# Side-chain preferences of a minibinder against DinB

The site on the damage-inducible protein DinB from Actinomycetota poses a problem of mixed chemistry. Arginine-rich strands, exposed aromatic rings, a group of histidines and a polar loop all compete for suitable partners, and any polar group that a binder covers needs compensation for the water it loses. The binder is an 84-residue miniprotein that meets this surface with two helices and the loop between them.

Target sequence: MDVVTDRLFRHLTWANSYVFDAIANQPDEYLKLTAPNDSWTVAEILEHLTASRYADLLDQAGDIPTQVPSNKSEVLTLKQLSATFDARLRESAKHPIGFVEFQRDDRTIRRNRETILTQAIHHATEHRAQIAGIFANHNLKIIDLDEIDLWGFANYEGLGD

Starting binder: MTLEERLAQLEALEAEVHAPAREIRDELDEPFFDGDSEDAGPEEVEEARARRQELKAELQGLNAILDVLRAQIAEVEAQIAAQQ

Co-folded model of the target and the binder:
Amino acid sequence: MDVVTDRLFRHLTWANSYVFDAIANQPDEYLKLTAPNDSWTVAEILEHLTASRYADLLDQAGDIPTQVPSNKSEVLTLKQLSATFDARLRESAKHPIGFVEFQRDDRTIRRNRETILTQAIHHATEHRAQIAGIFANHNLKIIDLDEIDLWGFANYEGLGD
Amino acid sequence: MTLEERLAQLEALEAEVHAPAREIRDELDEPFFDGDSEDAGPEEVEEARARRQELKAELQGLNAILDVLRAQIAEVEAQIAAQQ
């Protein structure tokens, strides 16, 4: 696996872990916060950003059920499951060439493995930002996206950038 | 009707609107609309785009209703708190 791809999937787990921990350290009622004009709660977005669906599409090792967390313990349980999904994605990223096929209704959907792998990174990035935006809209400085960008990750790993 | 009964009514209505809004968001976040298949033809792509736009318009309408209901819930909650 090339170093850029490997760095992106290592960052994925690290950045997700920060968000789970930041939320777990807050009062449980923050799980129900929403943005204006959006019905998604922080808890729903947190569950949705987990990569079980993407991991299963790539390795067919199962789409593991999750639940919307309602308290700290459930946030931490979801964090552990999310880390296993991210590890499955990183393993699948060793074989980026090819297609997956799956049934949706009466049609066969065909998707490039590289598309799914890159979308999993993009998807998680967007939803981490969405959660940070909800907290910022409520004047809560809980998630600082500058702490979990790739510059921050290079510092964390001691890469000397 | 008591404030508590009004709150329960509003919360039930909010749940009735939130469920289909969540389903639409989940469908829109799926990267695998039928027309998004790597072998989809131009007509399938256009049908998928039209479907996506219909879902976005429906979601916008549902979100507007949710905003109204959530404002009413917040007002009733404030009235209940003021009784204490």

All structures and binding effects here, however plausible, are computed and not measured. Each trial mutates the reference, the best design so far, and is compared with it. Residues belong to the binder unless identified as the target's.

## Trial 1: R22→K, E30→Q

With R22→K and E30→Q, computed binding stays about level, and the start remains the reference. In helix 1, R22 forms salt bridges with target E44 and E47, whereas lysine only rests against target E44. In the loop, Q30 gives up the salt bridge to target R53. These charge pairs appear dispensable.

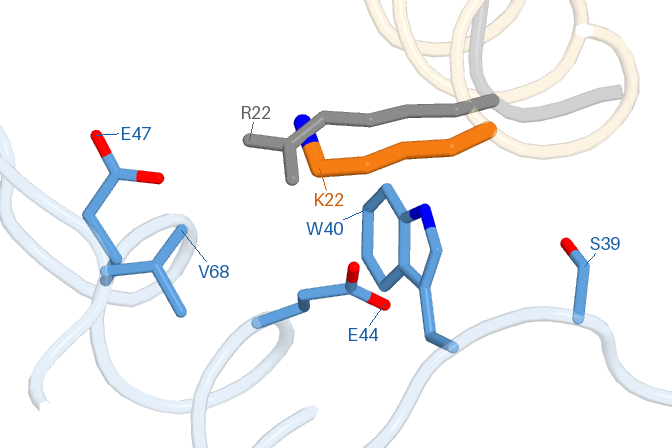
R22→K near target E44 and E47, with the old side chain gray, the new one orange and target residues blue. Only one of the repeated predictions is pictured each time, with dashes for its possible hydrogen bonds; the description keeps to bonds found in a majority of the models.

## Trial 2: H18→Q, R25→I, L66→H, D67→Q

This set of mutations scores far below the reference. The original residues, on both helices, engage target N37, S39, W40 and E44. The variant cannot be placed reliably, so disruption of that patch is only a possible cause.

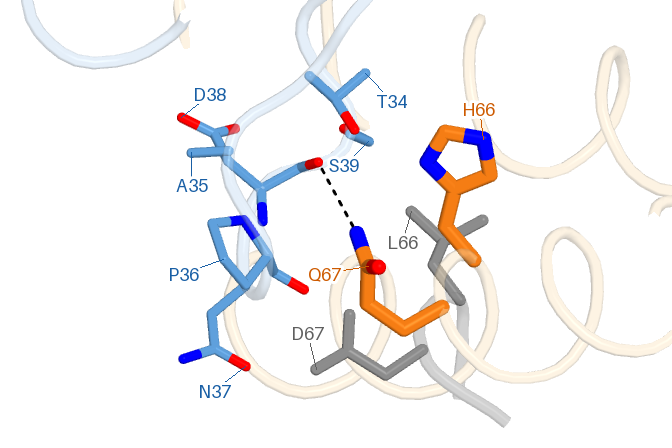
D67→Q and L66→H beside the target loop from T34 to S39.

## Trial 3: R22→Y, E30→W, G35→D, D67→Q

Predicted binding is essentially unchanged, and the reference stands. Y22 lies against target W40, E44 and V68, and W30 against target R53, F102 and R104. The added aromatic contact may offset their lost salt bridges and the hydrogen bond that D67 makes to the target N37 backbone. D35 only grazes the target.

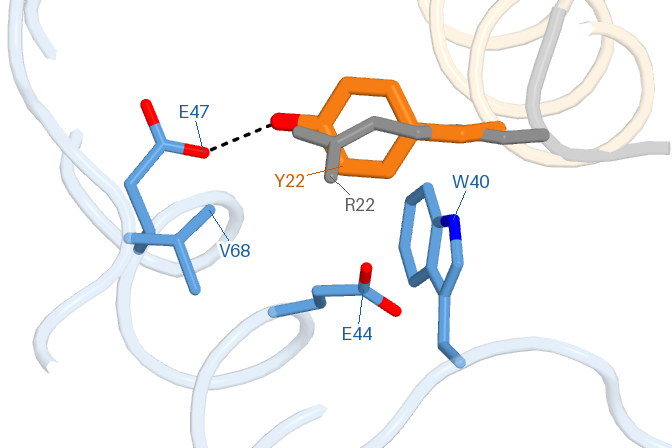
R22→Y among target W40, E44, E47 and V68.

## Trial 4: R22→K, P31→Q, F32→D

Computed binding goes up sharply, and this variant becomes the reference. Q31 leaves target Y54, D32 gives up phenylalanine's nonpolar contacts, and K22 hardly reaches target E44. The binder shifts, however, and F33 settles against target R53, Y54 and L57. This rearrangement, or extra negative charge near the target's arginines, may explain the gain, but no mutation is isolated.

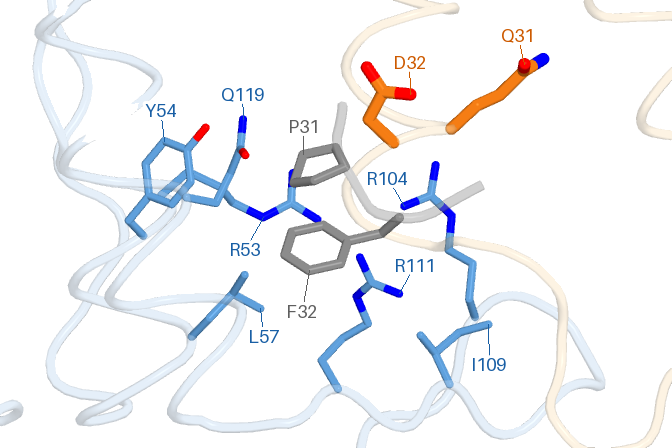
F32→D and P31→Q with target R53, Y54, L57, R104 and R111.

## Trial 5: D32→E, F33→L, D34→G

These loop mutations are predicted to make binding much worse. E32 and L33 keep their predecessors' partners, but G34 loses the salt bridge to target R104 and close contact with target I109. That loss, a more flexible loop or the missing aromatic ring could each contribute.

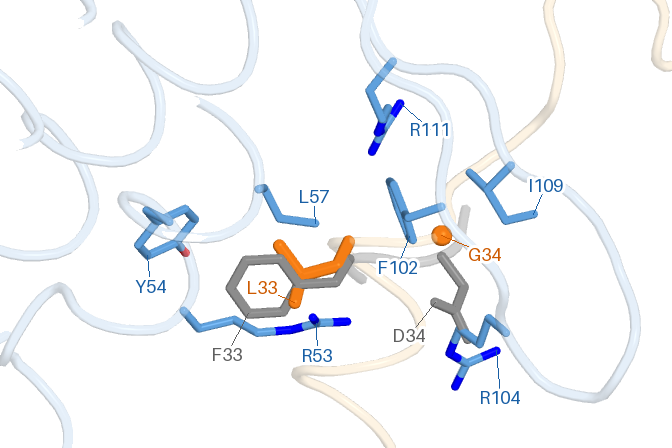
F33→L and D34→G with target R53, Y54, L57, R104 and I109.

## Trial 6: K22→N, F33→M, R70→F

The variant falls far below the reference in computed binding. In helix 2, R70 donates hydrogen bonds to the backbone of target D38 and S39, which a phenyl ring cannot do. M33 also loses target L57. A new hydrogen bond from N22 to target E44 apparently does not compensate.

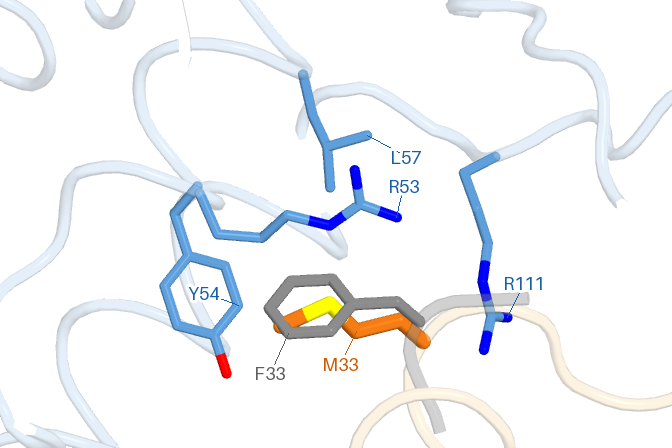
F33→M beside target R53, Y54, L57 and R111.

## Trial 7: G35→Q, S37→H

G35→Q and S37→H send computed binding steeply down. Both original loop residues touch the target's strands only lightly, and the variant has no dependable placement, so contacts offer little explanation. The loop may need small residues here.

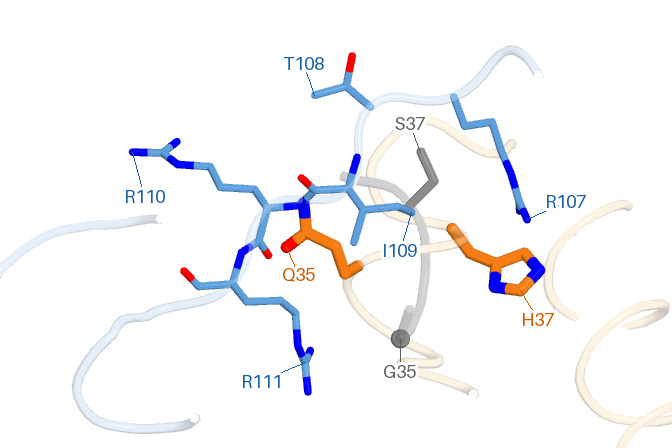
S37→H and G35→Q, overlaid on the reference pose, beside target residues R107 to R111.

## Trial 8: R25→H, E30→Q, Q31→P, D36→S

This combination is predicted to bind better and is carried forward as the reference. The pose shifts, and the restored P31 lies against target R53, Y54 and L57, while F33 leaves the first two. H25 adds a hydrogen bond to target S39, the S36 backbone bonds to target R111, and D26 now bonds to target W40 and H48. Together these seem to outweigh the loss of E30's salt bridges to target R53 and R104.

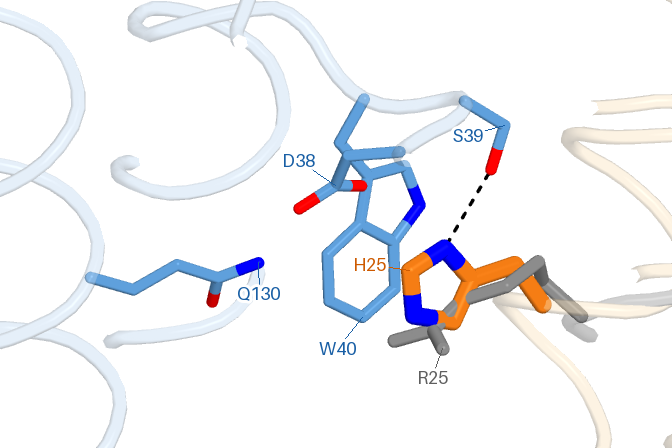
R25→H near target D38, S39, W40 and Q130.

## Trial 9: D32→L, S37→I, R70→L

These hydrophobic replacements score far below the reference. They remove the side chains that pair D32 with target R53 and bond S37 and R70 to the target backbone. No trustworthy pose emerges, so the cost cannot be divided among them.

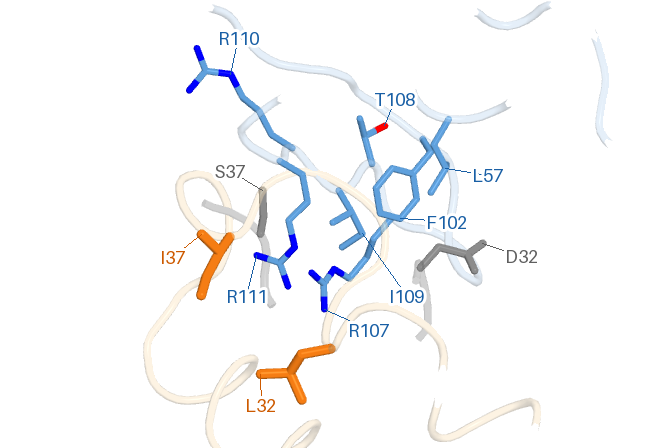
D32→L and S37→I, overlaid on the reference pose, with target L57, F102, I109 and R110.

## Trial 10: K22→M, D29→Q

With K22→M and D29→Q, computed binding drops greatly. In helix 1, D29 hydrogen-bonds to target H48, H123 and H127, while glutamine keeps only the bond to the last. A short carboxylate probably fits these histidines better than a longer amide. M22, now against target W40, could also contribute, as D26 loses its bond to that ring.

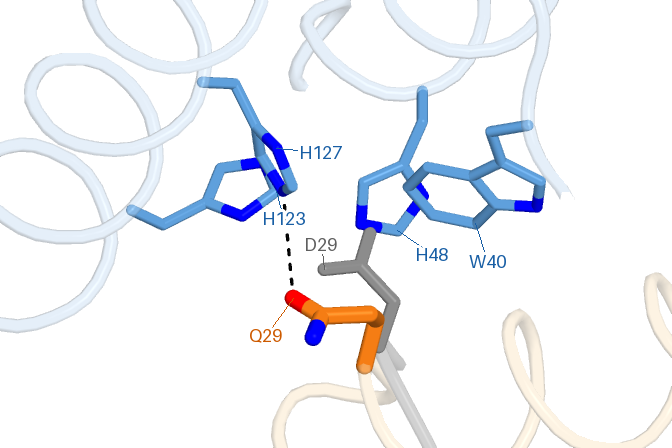
D29→Q among target W40, H48, H123 and H127.

## Trial 11: D32→F, S37→D

The design with D32→F and S37→D is predicted to bind far worse. F32 touches target R53, F102 and R104 but cannot form aspartate's salt bridge. D37 keeps serine's contacts, although neighboring E38 loses its salt bridge to target R111. Weaker pairing with these arginines is a possible cause.

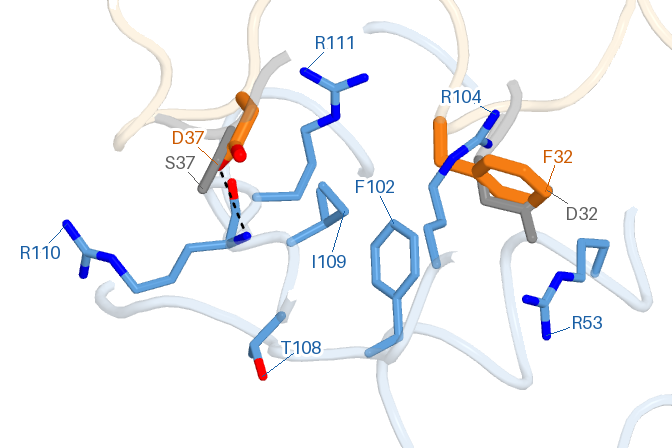
D32→F and S37→D with target R53, F102, R104, R110 and R111.

## Trial 12: A21→H, E38→V, R70→T

Computed binding goes down with these mutations. V38 retains backbone pairing with target R110 but loses the salt bridge to target R111, and T70 no longer holds the target's polar loop. H21 gains a hydrogen bond to target D38 and contact with target S39 and W40, which may soften the loss.

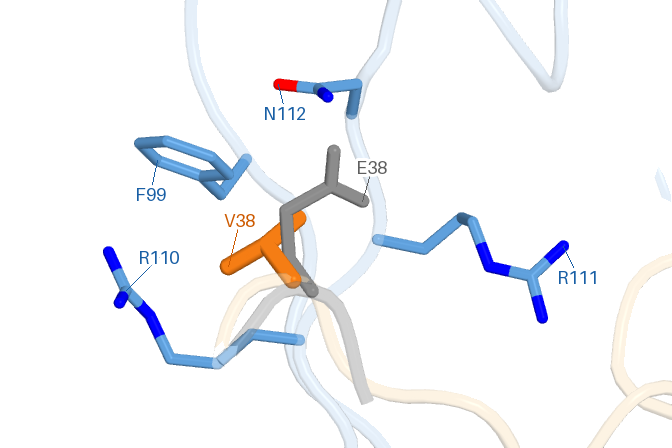
E38→V beside target F99, R110, R111 and N112.

## Trial 13: P31→W, D32→K

P31→W with D32→K scores below the reference. Despite its size, tryptophan finds no lasting contact, abandoning proline's place on target R53, Y54 and L57. K32 reverses the charge and loses the salt bridge to target R53. F33 returns to target R53 and Y54, perhaps as partial compensation.

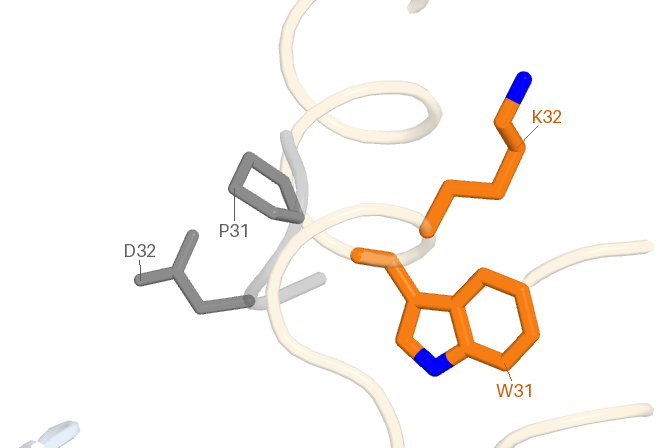
D32→K and P31→W, with the old binder overlaid on the new pose and no target residue near enough to draw.

## Trial 14: H25→L, D32→I, D67→N

Much worse binding is predicted for this set. In the reference, H25 bonds to target S39, D32 pairs with target R53, and D67 bonds to the target N37 backbone. Disturbing these polar links may be costly, but the variant's pose is too uncertain to tell.

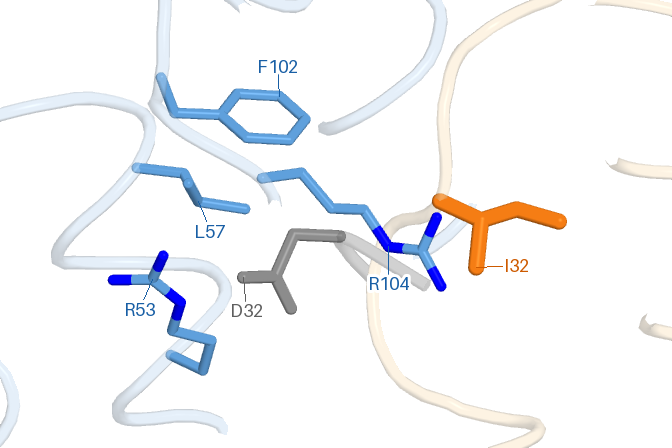
D32→I, overlaid on the reference pose, with target R53, L57, F102 and R104.

## Trial 15: H25→E, D26→F, E38→D, D67→E

Together these mutations score far below the reference. E25 brings a like charge close to target D38, F26 loses the hydrogen bonds to target W40 and H48, and E67 loses the bond to target N37. Aspartate at binder position 38 still pairs with target R111, so the other changes seem likelier causes.

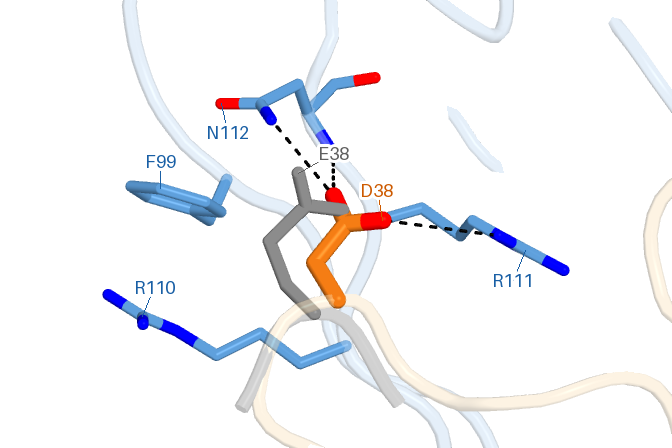
E38→D with target F99, R110, R111 and N112.

## Trial 16: F33→W, E38→L, D67→R

Computed binding goes down by a wide margin. L38 still touches target F99 but loses both the backbone pairing with target R110 and the salt bridge to target R111. R67 gives up the bond to target N37. Contact between W33 and target R104 appears insufficient in exchange.

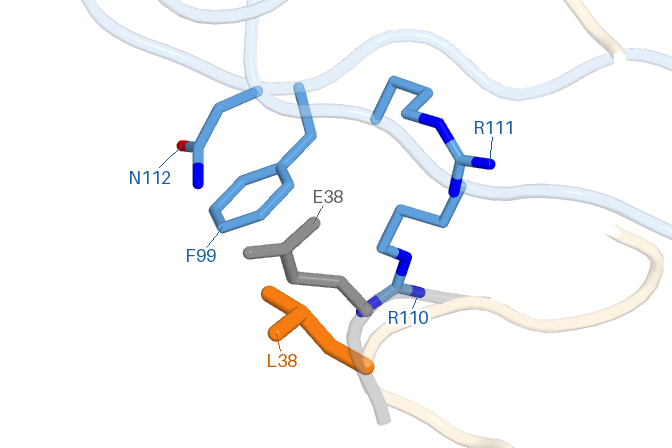
E38→L near target F99, R110, R111 and N112.

## Trial 17: Q30→W, S36→D, S37→A

This variant is predicted to bind much worse. W30 gains contact with target R53, but D36 loses the backbone bond to target R111, and A37 lacks the hydroxyl that bonds to target R110. Bonds from D26 to target H48 and from D29 to target H123 also disappear, suggesting that the disturbance spreads into helix 1.

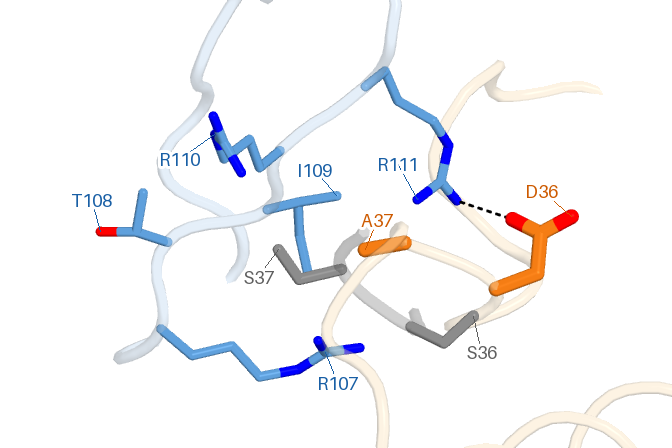
S37→A and S36→D along target residues R107 to R111.

## Trial 18: H25→R, S36→L

With H25→R and S36→L, the design scores above the reference and replaces it. R25 stays against target W40 and trades a hydrogen bond to target S39 for a salt bridge with target D38. L36 keeps the backbone bond to target R111, while D32, S37 and E38 gain contact with the target's strand arginines. The new charge pair is a plausible contributor, though neither mutation is tested alone.

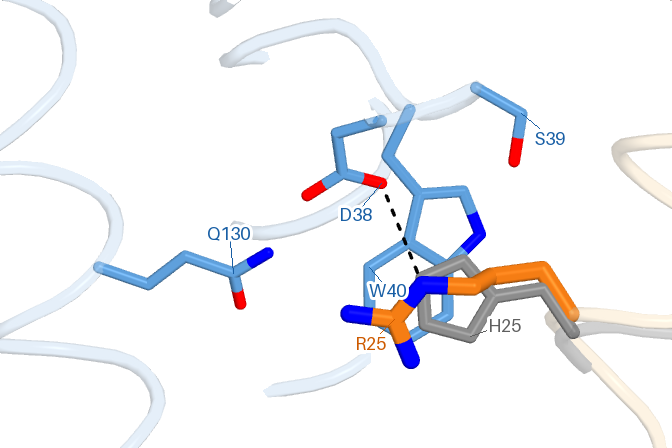
H25→R near target D38, S39, W40 and Q130.

## The design with R22→K, E30→Q, F32→D and D36→L

The trial 18 variant is the best overall. It is predicted to bind far better than the start, and its interface is modelled with confidence.

Final binder: MTLEERLAQLEALEAEVHAPAKEIRDELDQPDFDGLSEDAGPEEVEEARARRQELKAELQGLNAILDVLRAQIAEVEAQIAAQQ

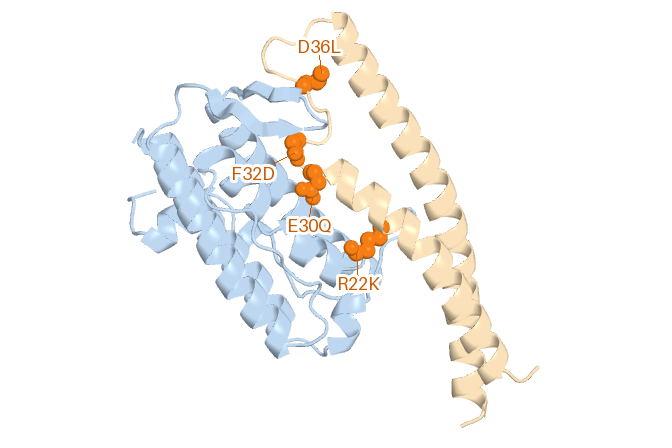
The final complex, with the target pale blue, the binder pale orange and side chains that differ from the start as orange spheres.

## What the predictions favor

Because every trial combines mutations, preferences at single positions are inferences. In helix 1, the predictions favor arginine at 25 beside target D38 and W40, and aspartates at 26 and 29 to bond with the target's tryptophan and histidines. In helix 2, they favor keeping N63, D67 and R70, whose polar side chains hold the backbone of the target loop from N37 to S39.

In the binder loop, the preferred pattern is a compact proline at 31 against target Y54 and L57, glycine at 35, serine at 37 for the target R110 backbone, and acidic residues at 32 and 38 facing the target's arginines. Positions 22 and 30 appear more tolerant. The changes to avoid are hydrophobic replacements for D32, E38 or R70, an amide at 29, bulky residues at 37, and negative charge beside target D38.